Our target was a YdhG-like domain-containing protein from Bacteroidota, possibly one domain of a longer chain, and our binder was a nanobody of 113 residues.

The target sequence: MIVNYNEAYNQGMRMNTTISSFAEYLQNIPEESKPKLLELMAIIKEAVPQAEEGISYGIPTYKYLGGLVAVGATKKHVAFYVMSNSVLNHFENQLIGMDYATGTIRFKFDGVLPKNLIQEIVKIRVEDNEYIYSQRKTKKK

The starting design: QVQLVESGGGLVQPGRSLRLSCAASGYTISKHYSAWYRQAPGKQRELVASIYSDSSTNYADSVKGRFTISRDNGKNTVYLQMNSLKPEDTAVYYCNVRAFNYWGQGTQVTVSS

In silico complex, binder last:
Amino acid sequence: MIVNYNEAYNQGMRMNTTISSFAEYLQNIPEESKPKLLELMAIIKEAVPQAEEGISYGIPTYKYLGGLVAVGATKKHVAFYVMSNSVLNHFENQLIGMDYATGTIRFKFDGVLPKNLIQEIVKIRVEDNEYIYSQRKTKKK
Amino acid sequence: QVQLVESGGGLVQPGRSLRLSCAASGYTISKHYSAWYRQAPGKQRELVASIYSDSSTNYADSVKGRFTISRDNGKNTVYLQMNSLKPEDTAVYYCNVRAFNYWGQGTQVTVSS
């Protein structure tokens, strides 16, 4: 989904591309964004502790049988990159009033993160990746 | 090929109970997200209940305390136990398995005196 990566790619292009860890990324973002981004990272970690953490296109990325979700900070928002429009459409009623588009949900620094919704999204992304992975294996037989 | 077959709907009086079943083939219910949705005529389809891979659940406020989602791994089936039914529960009920974005054909529930 090429469109789903546009915001993540553009944000990565604005960040120092030599960043190689979540810790380095956090050192290089606005101080006012750090508490909310750390909170979002903790919510994701709780839901999928087995995910591999890395940097892709300059932003913190979670991987599990492929790209799972990513997070980042801008001057105005913390971004949660779901990497799936179909997942966002599934939750459209729970997203009423929220700032979202094109596989991305944006959170203001002073807002309350919807922990249960974020974790539901992450778990469904895990299921999507497991299904795709299993289809590749069964296709050989 | 994922197939979902809902059953257990019917016409019941207010205050009675029904149990809906969603039998899956080509998809393993026990380790994955499943949900029940409903749609009344002229209204948008709405989420009723969800069950996640860890067996945690979520319910719409309008059914909380009255409806229970569950699954039977041996039968590869998801259930919706609907107690204390009200006329506003009248709708076609659909099973949804998110990983494949599949919907069943639906089962009608009508609550009427």

At the outset, the nanobody had no dependable predicted position on the target. All the structures and outcomes here were computed, with each change judged from a modelled interface and nothing measured. Residues are numbered straight along each chain, without an antibody numbering scheme.

## Design 1

We begin with two binder replacements: tyrosine 52 to arginine in CDR2, and arginine 98 to tyrosine in CDR3. Neither old residue had a known partner. Set against the start, the variant's predicted binding was inferior. It too lacked a settled pose, so contacts offered no explanation, and both replacements were dropped.

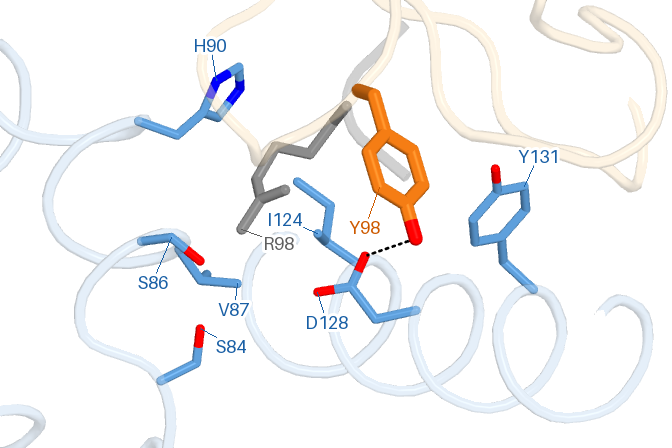
Arginine 98 to tyrosine near the target's Val87, His90 and Asp128, with the old side chain gray, the new one orange and target residues blue. Throughout, dashed lines are the polar contacts of just the one model drawn; the description keeps to bonds found in a majority of the models.

## Design 2

Next came tyrosine 33 to arginine, in CDR1, again with no established contacts to go on. With this replacement, the binder was predicted to bind better. A pose emerged: Arg33 formed a salt bridge with the target's Glu120, lay against Ile124 and made a backbone hydrogen bond to Glu127. A long, positive side chain plausibly suited this acidic helical face. This became the best design so far.

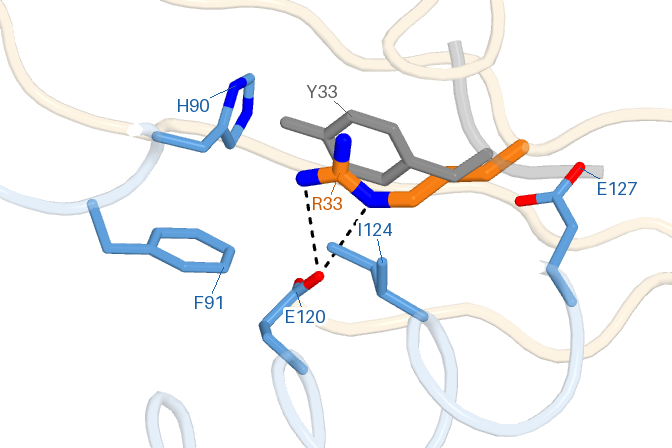
Tyrosine 33 to arginine, with the target's Glu120, Ile124 and Glu127.

## Design 3

Serine 50 to alanine, in CDR2, removed a hydroxyl that hydrogen-bonded to the target's Glu120. The modelled interface was less stable. The pose became uncertain, suggesting that this small polar contact helped locate the binder. Ser50 stayed.

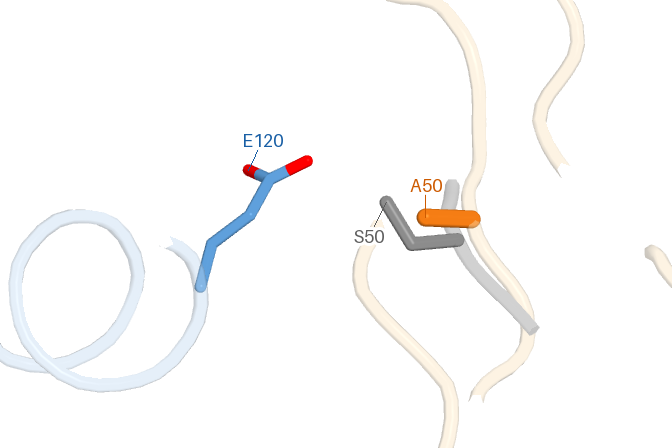
Serine 50 to alanine, beside the target's Glu120.

## Design 4

Tyrosine 52 to phenylalanine also removed a hydroxyl. The tyrosine had hydrogen-bonded to the target's Glu120 and rested on Lys123. The model put affinity far higher than before.

Phe52 packed against the target's Glu120, Lys123 and Ile124, while the binder's Trp103 gained contact with the target's His90. Perhaps, freed of its hydrogen bond, the ring could settle onto the carbon portions of those side chains. The replacement was carried forward.

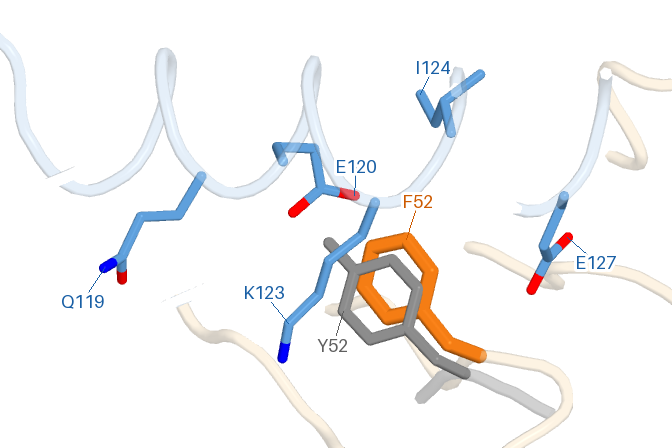
Tyrosine 52 to phenylalanine, with the target's Glu120, Lys123 and Ile124.

## Design 5

This design combined arginine 33 to proline with serine 53 to arginine. Arg33 had engaged the target's Glu120, Ile124 and Glu127, and Ser53, in CDR2, had bonded to Glu127 through both backbone and side chain. Predicted binding dropped sharply, and no clear pose remained. Proline lacks both a charge and a backbone NH, and arginine is much bulkier than serine, so either could have been responsible. Neither was kept.

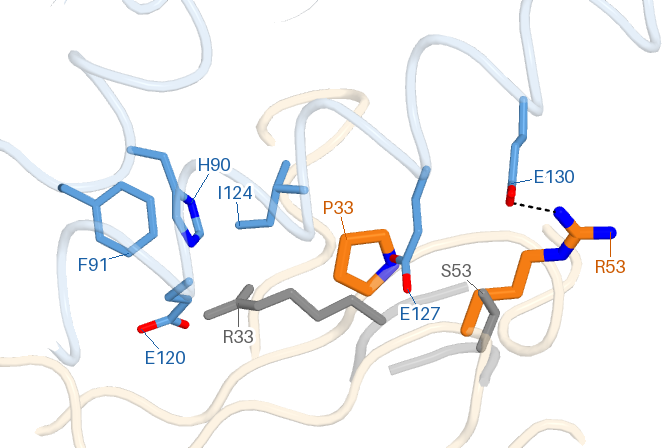
Arginine 33 to proline and serine 53 to arginine, near the target's Glu120, Ile124 and Glu127.

## Design 6

Asparagine 58 to alanine changed a CDR2 residue that hydrogen-bonded to the target's Glu120 and to the backbone of Asn116. Against the best design so far, its computed binding was far inferior. The binder lost its defined position, probably because a methyl group could not link those two sites as the amide had. Asn58 stayed.

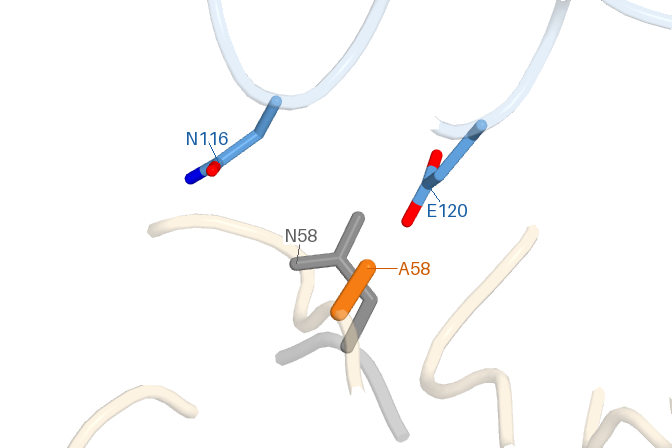
Asparagine 58 to alanine, with the target's Asn116 and Glu120.

## Design 7

Phenylalanine 52 to glutamine exchanged the ring lying on the target's Glu120, Lys123 and Ile124 for a flexible amide. This binder was expected to bind much worse. It had no reliable pose, which suggested that a broad nonpolar surface mattered here, even among charged neighbours. Phe52 remained.

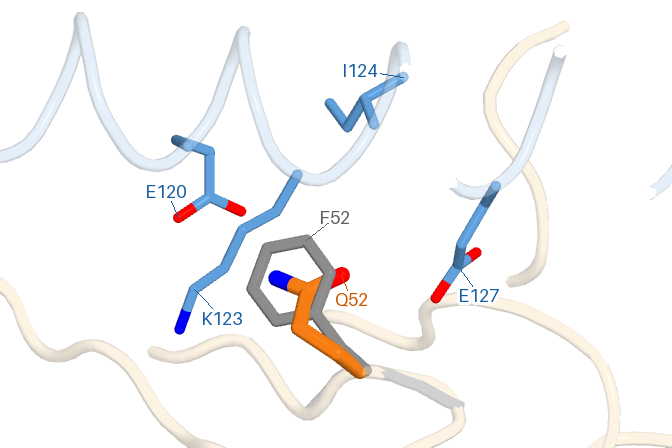
Phenylalanine 52 to glutamine, laid onto the earlier pose beside the target's Glu120, Lys123 and Ile124.

## Design 8

Arginine 33 to tyrosine restored the starting residue, now alongside Phe52. The arginine had touched the target's Glu120, Ile124 and Glu127. The predicted interface was much less stable.

Tyr33 kept the Ile124 packing and the backbone bond to Glu127, but the salt bridge disappeared, a likely part of the cost. In the binder's framework, Arg45 gained a backbone bond to the target's Asn93, while Gln44 left the target's Ile96. Arg33 was retained.

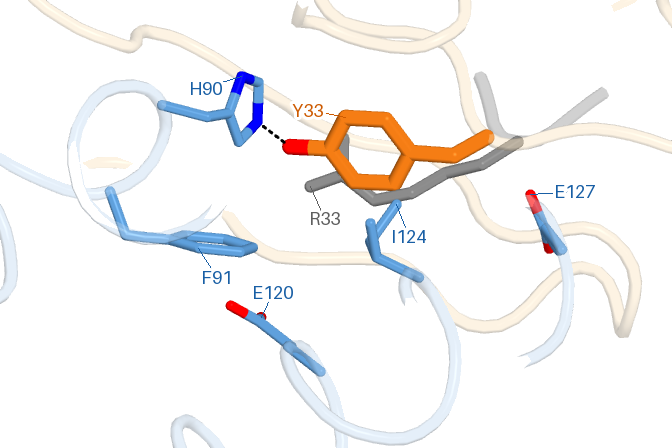
Arginine 33 to tyrosine, with the target's Glu120, Ile124 and Glu127.

## Design 9

Serine 53 to tyrosine enlarged a residue whose backbone and hydroxyl both bonded to the target's Glu127. The model left affinity far lower than before. Only the backbone bond survived. Tyrosine also carries a hydroxyl, but presumably held it too far out to serve the same glutamate. Ser53 stayed.

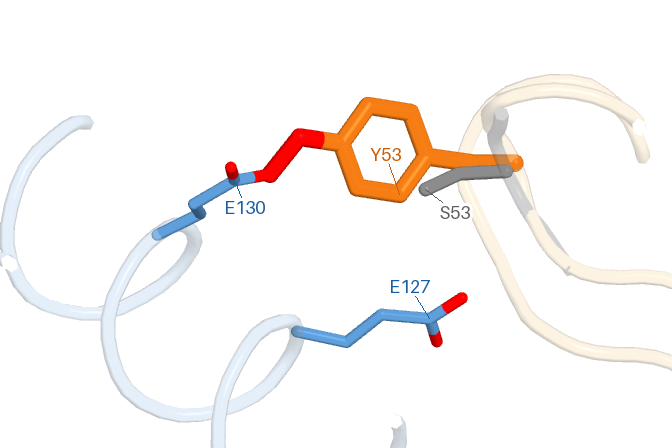
Serine 53 to tyrosine, near the target's Glu127 and Glu130.

## Design 10

In CDR3, arginine 98 to tyrosine was paired with alanine 99 to glutamine. Arg98 had a salt bridge to the target's Asp128, a hydrogen bond to Ser86, and packing against His90 and Ile124. Ala99 had no consistent partner. Predicted binding went up.

Tyr98 bonded to the backbone of the target's Val87 and packed against Val87, His90 and Ile124, while Gln99 reached the target's Tyr131. The binder's Arg45 also gained a backbone bond to the target's Asn93, and its Asn58 packed against Asn116. Broader packing may have outweighed the lost salt bridge, though neither replacement could take the credit alone. Both entered the best design so far.

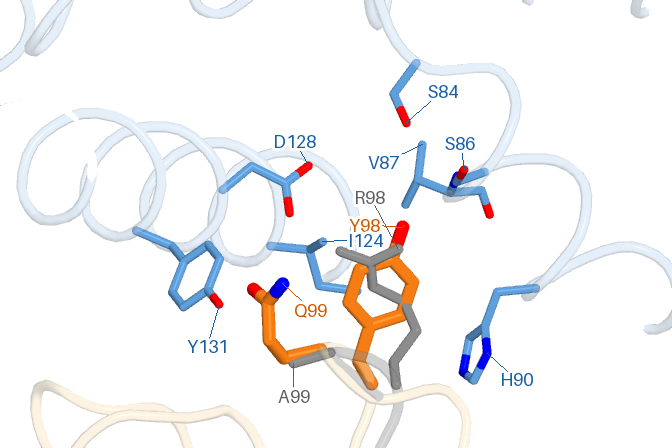
Arginine 98 to tyrosine and alanine 99 to glutamine, with the target's Val87, His90, Ile124, Asp128 and Tyr131.

## Design 11

Arginine 33 to serine shortened the side chain that reached the target's Glu120 and Ile124. Compared with the best design so far, modelled binding was far inferior.

Ser33 bonded only to Glu127, through backbone and side chain. The binder's His32 and Tyr98 gained bonds to the target's Glu127 and Asp128 respectively. But its Tyr37 lost contact with His90, Gln44 lost Asn93, and Ser53 lost its backbone bond to Glu127. The new bonds apparently could not make up for arginine's reach and charge, and Arg33 stayed.

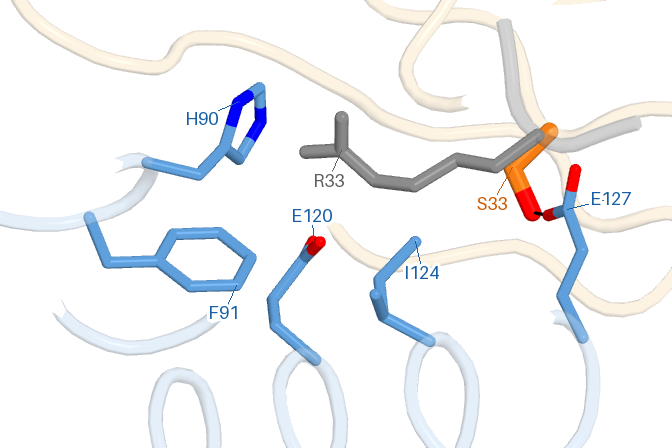
Arginine 33 to serine, with the target's Glu120, Ile124 and Glu127.

## Design 12

Serine 50 to histidine put a polar ring in place of the hydroxyl bonded to the target's Glu120. The binder was predicted to bind much worse, with no settled pose. Taken with the alanine result, this suggested a site needing both hydrogen bonding and small size. Ser50 remained.

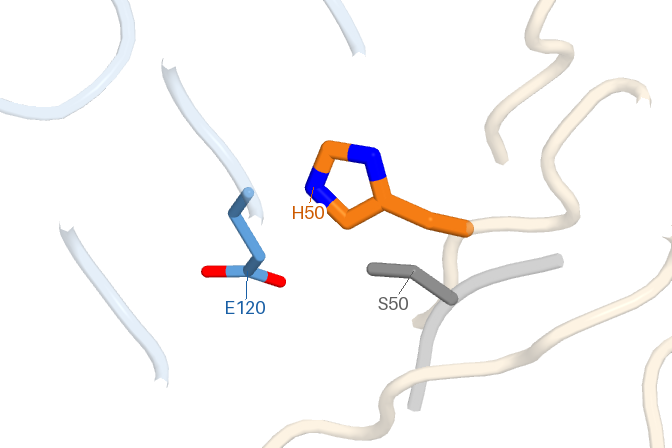
Serine 50 to histidine, beside the target's Glu120.

## Design 13

Arginine 33 to lysine preserved the positive charge of the residue contacting the target's Glu120, Ile124 and Glu127. The computed interface was far less stable.

Yet Lys33 kept all those contacts, including the salt bridge, so they did not explain the result. Farther away, the binder's Tyr37 lost the target's His90, and Arg45 lost its bond to the target's Asn93. Arginine's flat guanidinium group may have held the binder at a more favorable angle, and it was kept.

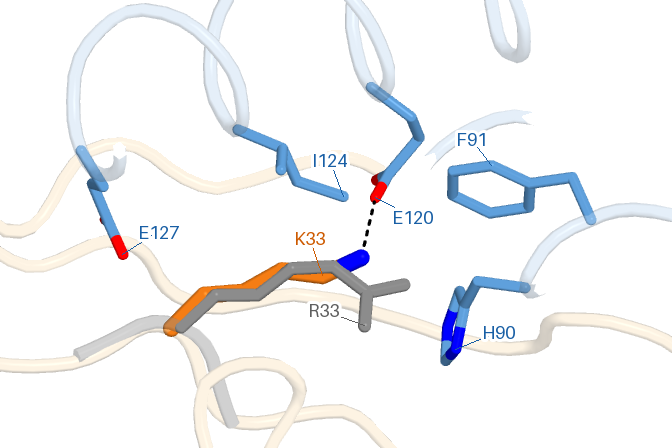
Arginine 33 to lysine, with the target's Glu120, Ile124 and Glu127.

## Design 14

Here asparagine 58 to aspartate accompanied tyrosine 98 to phenylalanine. Asn58 had bonded to the target's Asn116 and Glu120, and Tyr98 had bonded to the Val87 backbone while packing on Val87, His90 and Ile124. The model indicated much lower affinity and no dependable pose. Aspartate could have repelled Glu120, and phenylalanine lacked the bonding hydroxyl, but the effects could not be separated. Both were dropped.

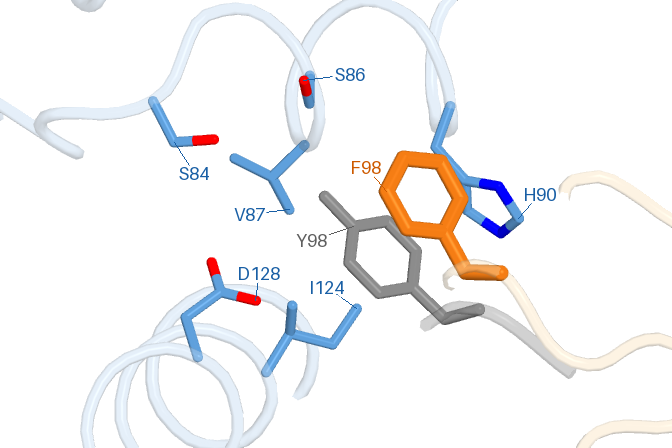
Tyrosine 98 to phenylalanine, laid onto the earlier pose near the target's Val87, His90 and Ile124.

## Design 15

Phenylalanine 52 to leucine came with serine 56 to glycine, both in CDR2. The ring had rested on the target's Glu120 and Lys123, and the serine had hydrogen-bonded to Lys123. Predicted binding fell steeply, and the pose became uncertain. A smaller packing surface, a missing hydroxyl or a looser loop could each have contributed. Neither replacement was kept.

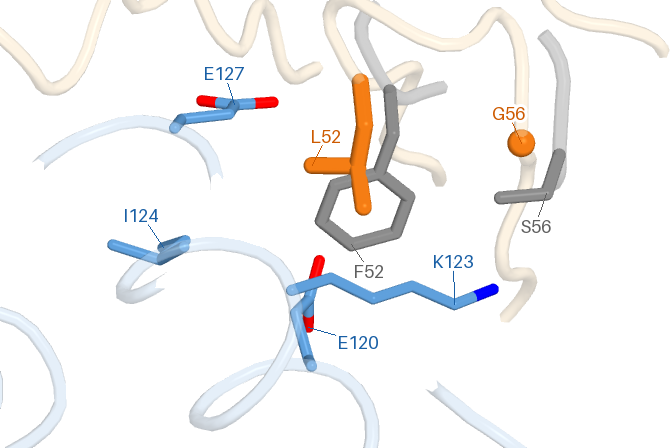
Phenylalanine 52 to leucine and serine 56 to glycine, near the target's Glu120 and Lys123.

## Design 16

Phenylalanine 52 to isoleucine and tyrosine 98 to leucine exchanged aromatic rings for branched side chains. Phe52 had covered the target's Glu120 and Lys123, and Tyr98 had engaged Val87, His90 and Ile124. Against the best design so far, predicted binding was far inferior, with no clear pose. Hydrophobicity alone seemed insufficient at one or both positions, and both rings stayed.

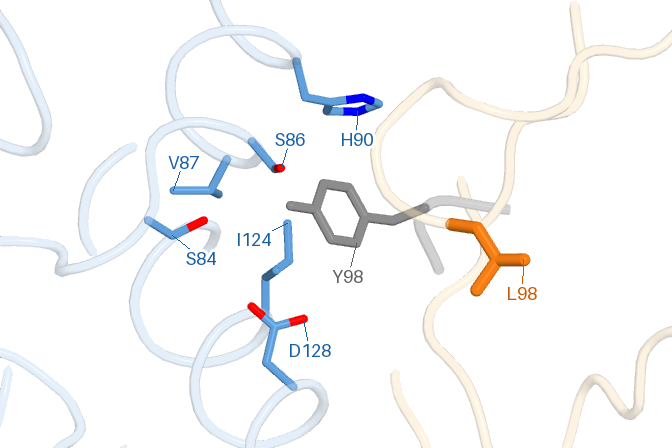
Tyrosine 98 to leucine, laid onto the earlier pose near the target's Val87, His90 and Ile124.

## The overall design and its interface

The best overall was design 10, carrying tyrosine 33 to arginine, tyrosine 52 to phenylalanine, arginine 98 to tyrosine and alanine 99 to glutamine. It had a confidently modelled interface and far better predicted binding than the start.

Its sequence: QVQLVESGGGLVQPGRSLRLSCAASGYTISKHRSAWYRQAPGKQRELVASIFSDSSTNYADSVKGRFTISRDNGKNTVYLQMNSLKPEDTAVYYCNVYQFNYWGQGTQVTVSS

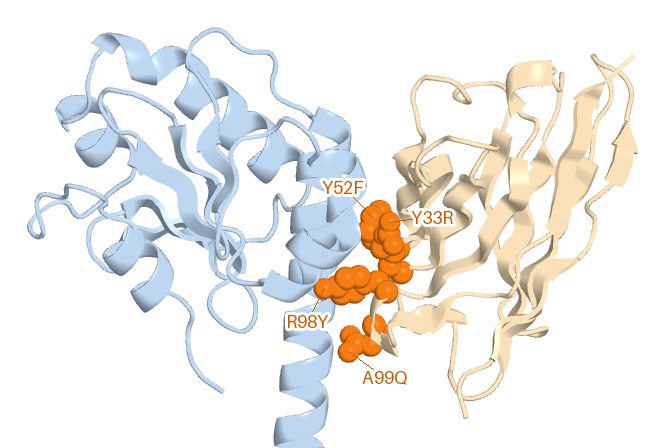
The final complex, with the target pale blue, the binder pale orange and side chains that differ from the start as orange spheres.

So what did this target want? Along its helix bearing Glu120, Lys123, Ile124 and Glu127, the predictions favored arginine specifically at binder position 33 and phenylalanine at 52. Around them, they favored compact hydrogen-bonding side chains: Ser50 and Asn58 for the target's Glu120, and Ser53 for Glu127.

Toward the target's Val87, His90 and Tyr131, they favored the binder's Tyr98 and Gln99, on the evidence of the pair together. The binder's Ser56 and its framework residues Tyr37, Gln44, Arg45, Leu47 and Trp103 also made contact, though their individual value was untested.

The predictions argued against bulk at binder positions 50 and 53, alanine at 50 or 58, polar side chains at 52, and even lysine at 33. Matching the target's charge was only part of the answer, since the favored side chains also seemed to need the right length and shape.